# Minibinder substitutions against a DUF952 domain-containing protein

An exposed phenylalanine marked the binding site on the target, a DUF952 domain-containing protein from Actinomycetota. It sat on a helix beside small nonpolar residues, with charged residues toward the rim of the site. All structures and binding changes described here were predicted by computation, not observed.

Target: MGVVTIHHLALRADWDGALQAGEYRVSTLGRTLDEVGFIHCSRDMAQLRGVHAAFYTAVAEPLLVLDIAPAGLDVRVEDGFPHLYGPLPLSAVTAVRPFTP

Starting 63-residue minibinder: MRLSIPELLRELRRFVEAGDDAASRAAFPRVNEEIGARGSPNPKEFDRELHRILGLWIALRAQ

Predicted complex (target, then binder):
Amino acid sequence: MGVVTIHHLALRADWDGALQAGEYRVSTLGRTLDEVGFIHCSRDMAQLRGVHAAFYTAVAEPLLVLDIAPAGLDVRVEDGFPHLYGPLPLSAVTAVRPFTP
Amino acid sequence: MRLSIPELLRELRRFVEAGDDAASRAAFPRVNEEIGARGSPNPKEFDRELHRILGLWIALRAQ
Repeated sequence: MGVVTIHHLALRADWDGALQAGEYRVSTLGRTLDEVGFIHCSRDMAQLRGVHAAFYTAVAEPLLVLDIAPAGLDVRVEDGFPHLYGPLPLSAVTAVRPFTP
Repeated sequence: MRLSIPELLRELRRFVEAGDDAASRAAFPRVNEEIGARGSPNPKEFDRELHRILGLWIALRAQ
């Protein structure tokens, strides 16, 4: 658990859904927290751009970067990536920015 | 003949380790879709290996 901001590449539609629901429960490429057990995050923007390059280049929907304060969250670094074990509360999202390639 | 998920992951790792960027870029979304489509009883395990290969790819591209 660190104090450094981590990031998550989100579909705008999934973020809009989280605003309605009060928490964000989506992981990478349509997998959900319930399916895989964690929300896949990136330790820095270079890692996030790699996620985009690997999986999102054909995605036409608008993409957002969620900046996340990890303090108090169950974040475990696994496989080289921060994984959030639990839903992402909206209060932990410190900024929502458009993703630009 | 259709490759199993472990075989697809090994093939992807091979492309990444060989520096075959075009093959790597084509394979990442395909393998991701196959993991989701086959309804694996342990998709977390396959997703974790996919994430490890992604981490390797990102590191090698930075060199």

The binder met the target with helices 2 and 3. Each candidate was made from the best design so far, the incumbent, and compared with it. Residues belong to the binder unless assigned to the target.

1. Trp57Met and Arg61Ser changed helix 3, where the tryptophan lay against target Ala53 and Ala54 and the arginine grazed target Gly50 and Ala53. Relative to the incumbent, the pair was predicted to strongly disfavor complex formation. Met57 reached only target Ala54, and Ser61 made no lasting contact. Losing the ring may have mattered, but the two effects were not separated.

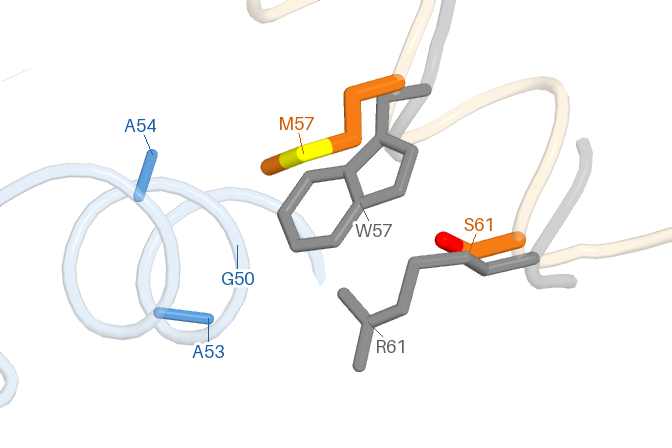
Trp57Met and Arg61Ser near target Gly50, Ala53 and Ala54, with old side chains gray, new ones orange and target residues blue. Dashes in these pictures mark polar contacts in a single prediction; the description keeps to bonds found in a majority of the models.

2. Leu54Gly removed a helix 3 side chain nestled among target Val51, Phe55 and Phe81. Predicted affinity fell sharply. The binder could not be placed reliably, probably because glycine left this hydrophobic patch unfilled and loosened the helix.

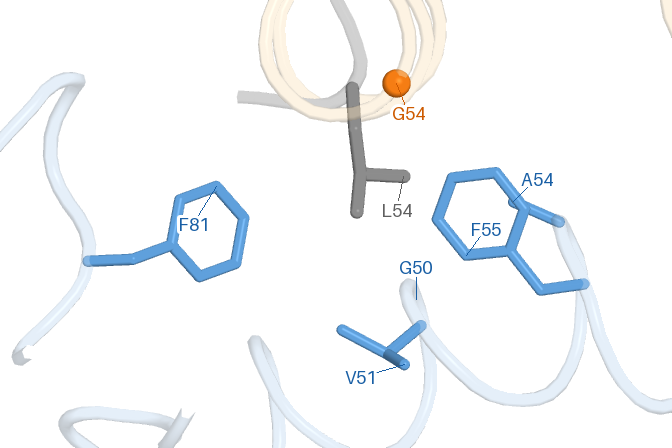
Leu54Gly with target Val51, Phe55 and Phe81.

3. Lys44Trp replaced a helix 3 lysine resting on target Val36. The model left the interface about as strong as before. Tryptophan met the same valine, suggesting that extra bulk offered little here.

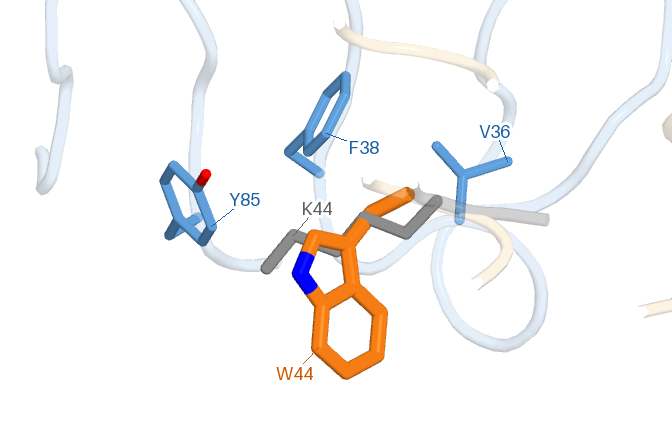
Lys44Trp with target Val36, Phe38 and Tyr85.

4. Phe28Asp replaced a helix 2 ring lying on target Ala54 and Phe55, while Pro43Glu changed a helix 3 residue with no stable contact. Together they greatly lowered computed affinity. No dependable binding mode emerged. A charge facing nonpolar surface was a plausible cause, though Pro43Glu may have contributed.

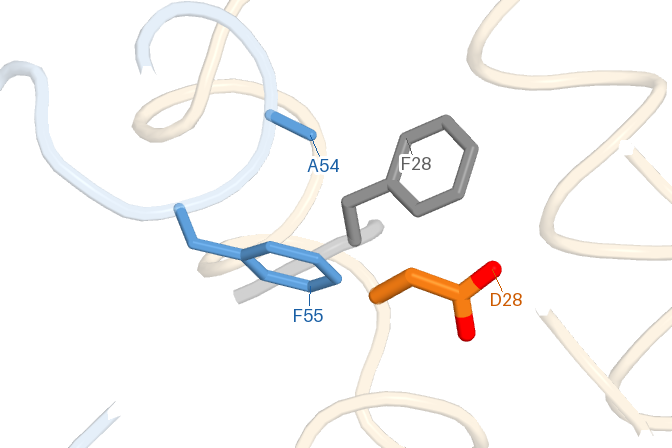
Phe28Asp, overlaid on the earlier design's pose, with target Ala54 and Phe55.

5. Gly36Asp added a side chain where helix 2 skimmed target Arg31. Predicted affinity was diminished versus the incumbent. Asp36 formed a salt bridge with that arginine, but His51 lost its packing on target Phe38. The new ion pair may not have repaid the cost of shedding water.

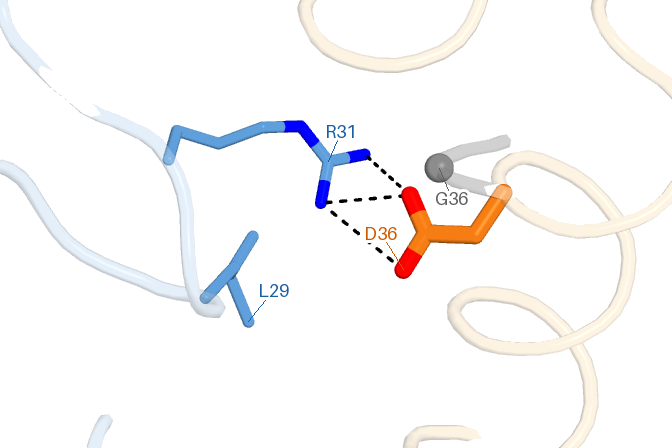
Gly36Asp with target Leu29 and Arg31.

6. Trp57Phe put a smaller ring over target Ala53 and Ala54. In the model it seemed to favor complex formation, and this candidate became the incumbent. Phe57 kept both alanine contacts, and among other shifts Asn32 and Ile35 settled against target Arg31, and Arg48 against target Glu78. The compact ring perhaps let the binder seat better.

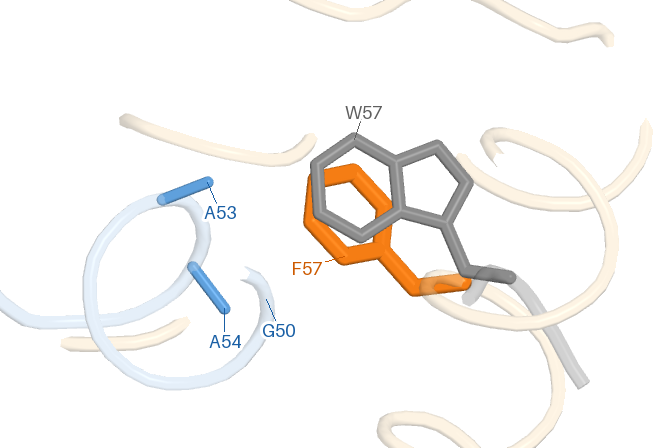
Trp57Phe with target Gly50, Ala53 and Ala54.

7. Leu54Met lengthened the side chain facing target Val51, Phe55 and Phe81. Expected affinity fell. Methionine kept those partners and added target His40 and Ala54, while Arg48 lost its salt bridge to target Asp79. Leucine's branched, less flexible shape probably mattered more than reach.

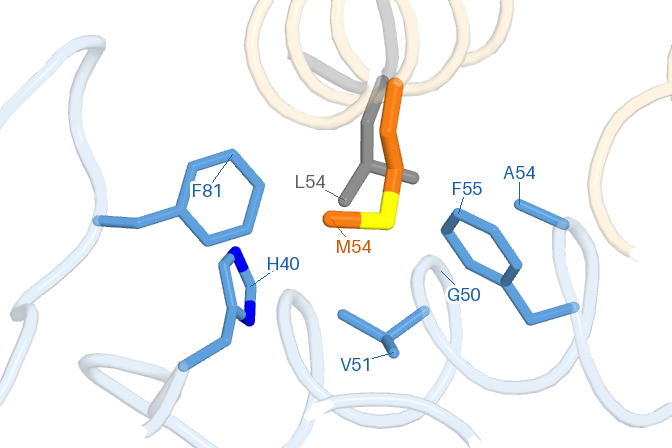
Leu54Met with target His40, Val51, Ala54, Phe55 and Phe81.

8. Arg25Gln neutralized a helix 2 residue leaning on target Ala53 and Thr57. According to the model, interface strength was essentially intact. Glutamine hydrogen-bonded to the backbone of target Ala53, apparently an even trade.

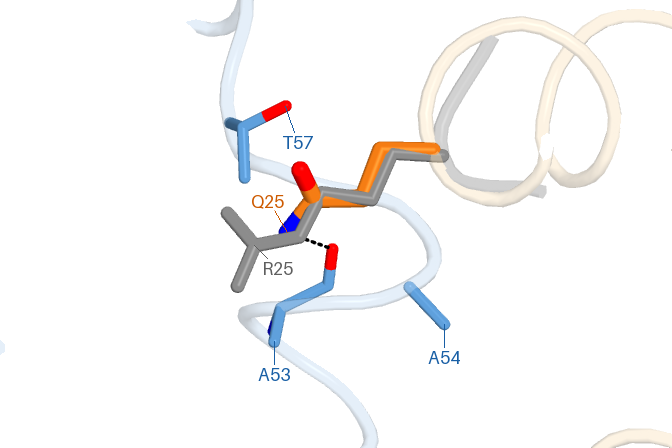
Arg25Gln with target Ala53, Ala54 and Thr57.

9. His51Tyr and Leu54Pro altered helix 3, where the histidine met target Phe38 and His40 and the leucine met target Val51, Phe55 and Phe81. The combination lowered predicted affinity severely. No credible complex was obtained. Proline, which disrupts helical hydrogen bonding, was the likelier cause, although it was not tested alone.

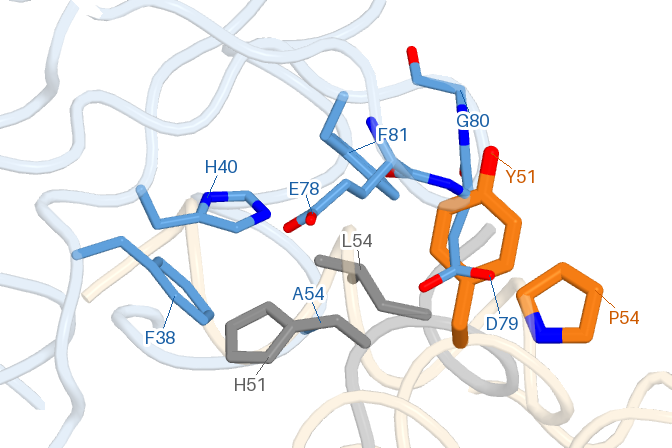
His51Tyr and Leu54Pro, overlaid on the earlier design's pose, with target Phe38, His40, Ala54 and Phe81.

10. Leu50His replaced a helix 3 leucine pressed against target Phe55. Computed affinity was greatly diminished. Histidine still touched that ring, while Arg48 lost its hold on target Glu78. A polar side chain presumably suited this hydrophobic spot poorly.

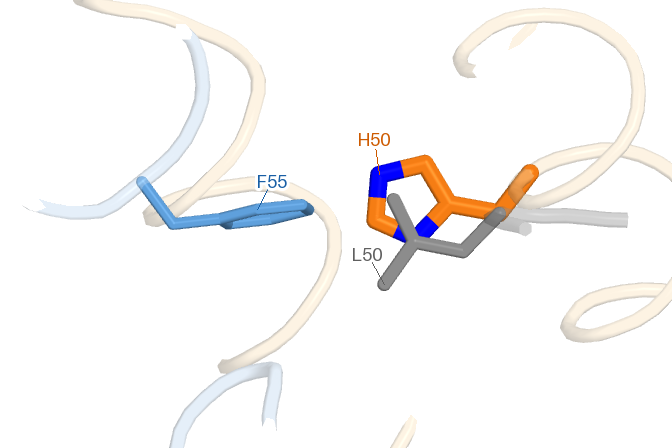
Leu50His with target Phe55.

11. Leu50Trp and Ile58Val changed two helix 3 residues, the first touching target Phe55 and the second target Gly50 and Phe81. The pair was predicted to disfavor complex formation heavily. Trp50 stayed on target Phe55, while Val58 met target Gln47 and Gly50 but not Phe81. Crowding at one position or shorter reach at the other could have been responsible.

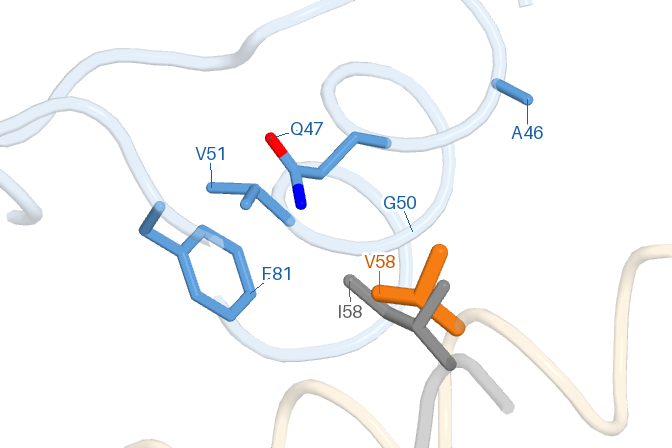
Ile58Val with target Gln47, Gly50 and Phe81.

12. Phe28His exchanged the ring covering target Ala54 and Phe55 for a polar one. Modelled affinity fell steeply. The binder had no convincing placement, which suggested that this position needed hydrophobicity and not merely a ring.

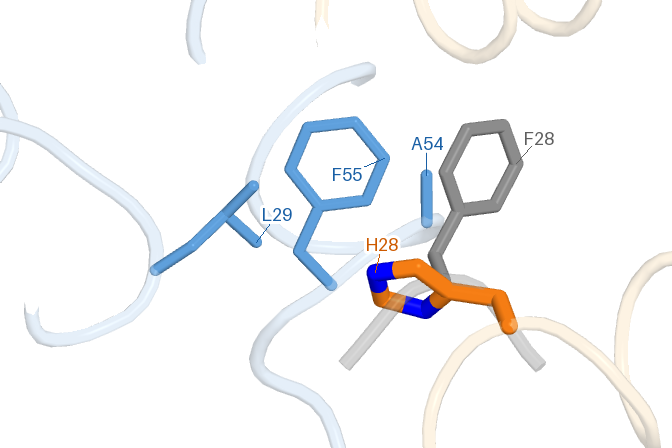
Phe28His with target Leu29, Ala54 and Phe55.

13. Asn32Thr replaced a helix 2 residue that hydrogen-bonded to target Arg31 and lay against both it and target Phe55. The model indicated a weaker interface. Threonine only brushed the two, probably because its short, branched side chain lacked the amide's reach.

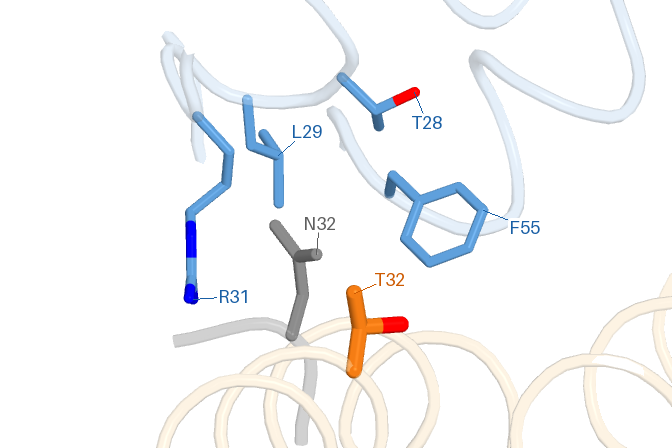
Asn32Thr with target Thr28, Leu29, Arg31 and Phe55.

14. Pro29Met changed a helix 2 residue in glancing contact with target Leu29, Ala54 and Phe55. It lowered predicted affinity by a wide margin. Methionine lay on target Phe55, and contacts shifted along both helices. Proline may have shaped helix 2 usefully, but the contacts did not explain so large a loss.

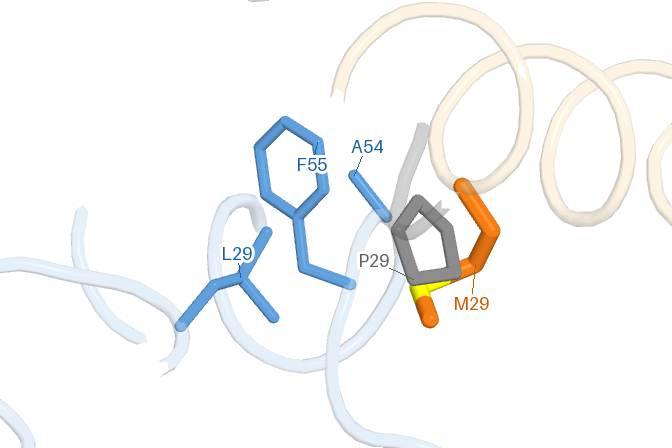
Pro29Met with target Leu29, Ala54 and Phe55.

15. Asp47Phe and Gly55Ala were made together in helix 3. The aspartate had formed a salt bridge with target Arg31 and touched target Val36, and the glycine had scarcely reached target Phe81. Predicted affinity was greatly improved, and this candidate became the incumbent. Phe47 lay across target Arg31, Glu35 and Val36, Ala55 met target Phe81, and Glu33 now paired with target Arg31. Added nonpolar contact and a steadier helix may both have helped, but neither substitution was tested alone.

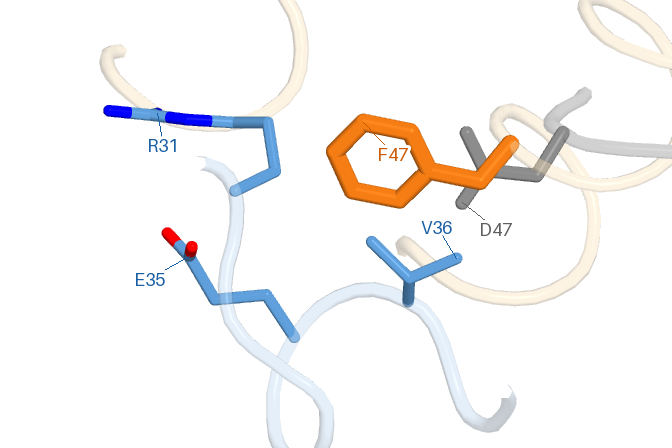
Asp47Phe with target Arg31, Glu35 and Val36.

16. Phe47Asp removed the ring from target Arg31, Glu35 and Val36, while His51Ser shortened a residue that hydrogen-bonded to target Thr28 and touched target Phe38 and His40. In the model the pair seemed to disfavor complex formation. Asp47 regained its salt bridge, and Ser51 hydrogen-bonded to target His40 and His83. These polar contacts apparently did not make up for the lost ring packing.

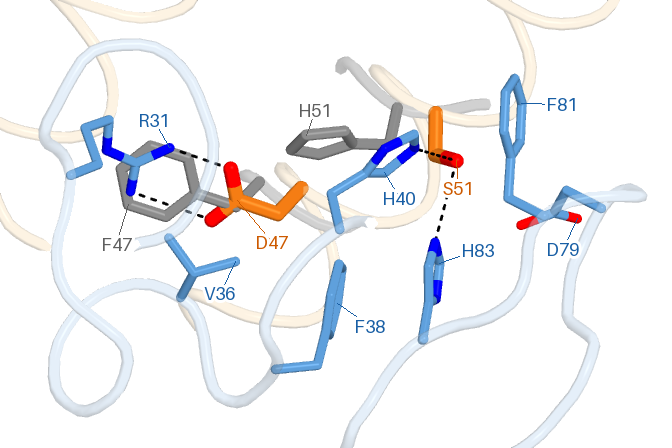
Phe47Asp and His51Ser with target Arg31, Val36, Phe38, His40 and His83.

17. His51Tyr enlarged the ring beside target Thr28, Phe38 and His40, and Arg61Asn replaced a residue grazing target Ala53. Expected affinity stayed about level. Tyr51 kept all of the histidine's partners, including a hydrogen bond to target Thr28, while Asn61 made no persistent contact. Tyrosine seemed able to do the same job, which pointed further to proline as the problem in candidate 9.

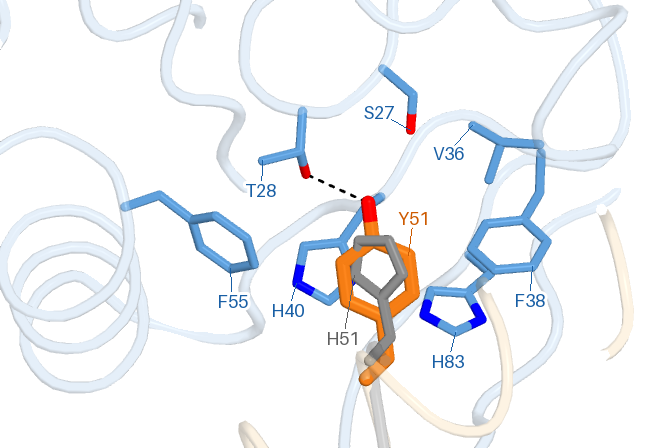
His51Tyr with target Thr28, Phe38 and His40.

18. Glu33Leu replaced the helix 2 glutamate that formed a salt bridge with target Arg31. The model found the interface about equally strong. Leucine hardly reached the arginine, so the bridge had probably contributed little.

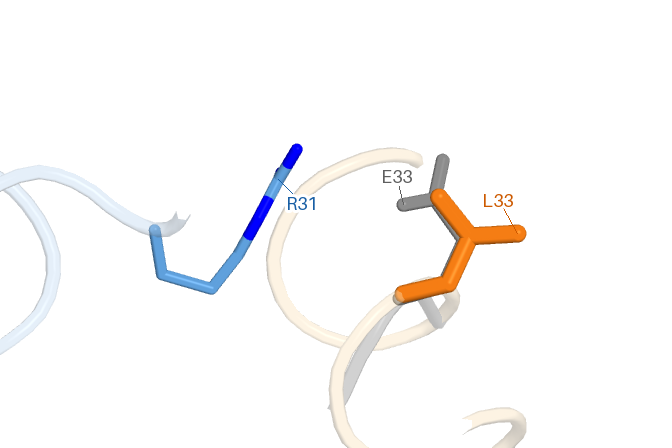
Glu33Leu with target Arg31.

19. Arg25Val shortened a residue that by then only skimmed target Ala53, Ala54 and Thr57. It kept predicted affinity roughly unchanged. Valine made the same faint contacts, consistent with a peripheral position.

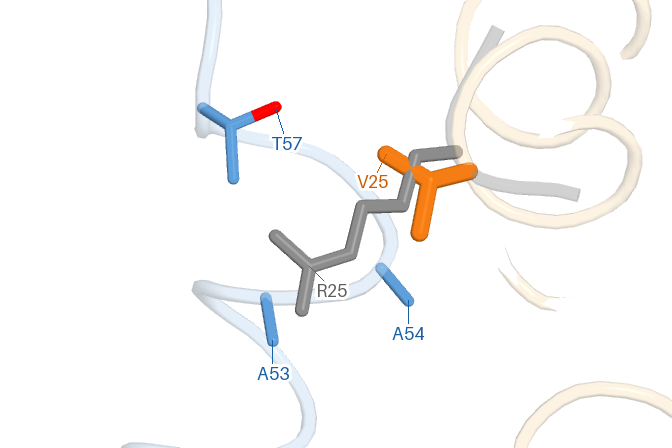
Arg25Val with target Ala53, Ala54 and Thr57.

Candidate 15 ranked best overall. It carried Trp57Phe, Asp47Phe and Gly55Ala, had a confidently modelled interface, and was predicted to bind far better than the starting design.

Final sequence: MRLSIPELLRELRRFVEAGDDAASRAAFPRVNEEIGARGSPNPKEFFRELHRILALFIALRAQ

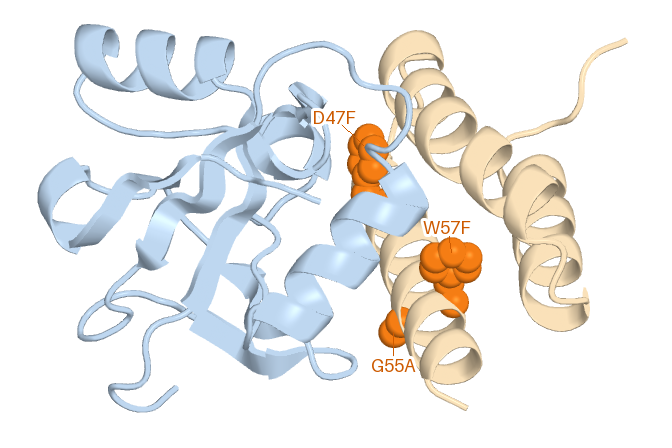
The whole final complex, with the target pale blue, the binder pale orange and the side chains that differ from the start as orange spheres.

The predictions favored a closely fitted hydrophobic core around target Phe55, supplied by binder Phe28, Leu50 and Leu54. Beside it, phenylalanine at binder position 57 suited target Ala53 and Ala54 better than tryptophan, and Ile58 covered target Gly50, Val51 and Phe81. Phe47 and Ala55 were favored as a pair, one over target Arg31 and Val36 and the other against target Phe81. Binder position 51 accepted a hydrogen-bonding ring, either histidine or tyrosine, while Asn32 and Pro29 outranked their replacements. Binder positions 25, 33 and 44 tolerated the changes tried.

The predictions argued against polar side chains at binder positions 28 and 50, against glycine, methionine and probably proline at 54, and against aspartate at 36. Salt bridges to target Arg31 appeared to offer little, and touching more target residues did not by itself improve predicted binding.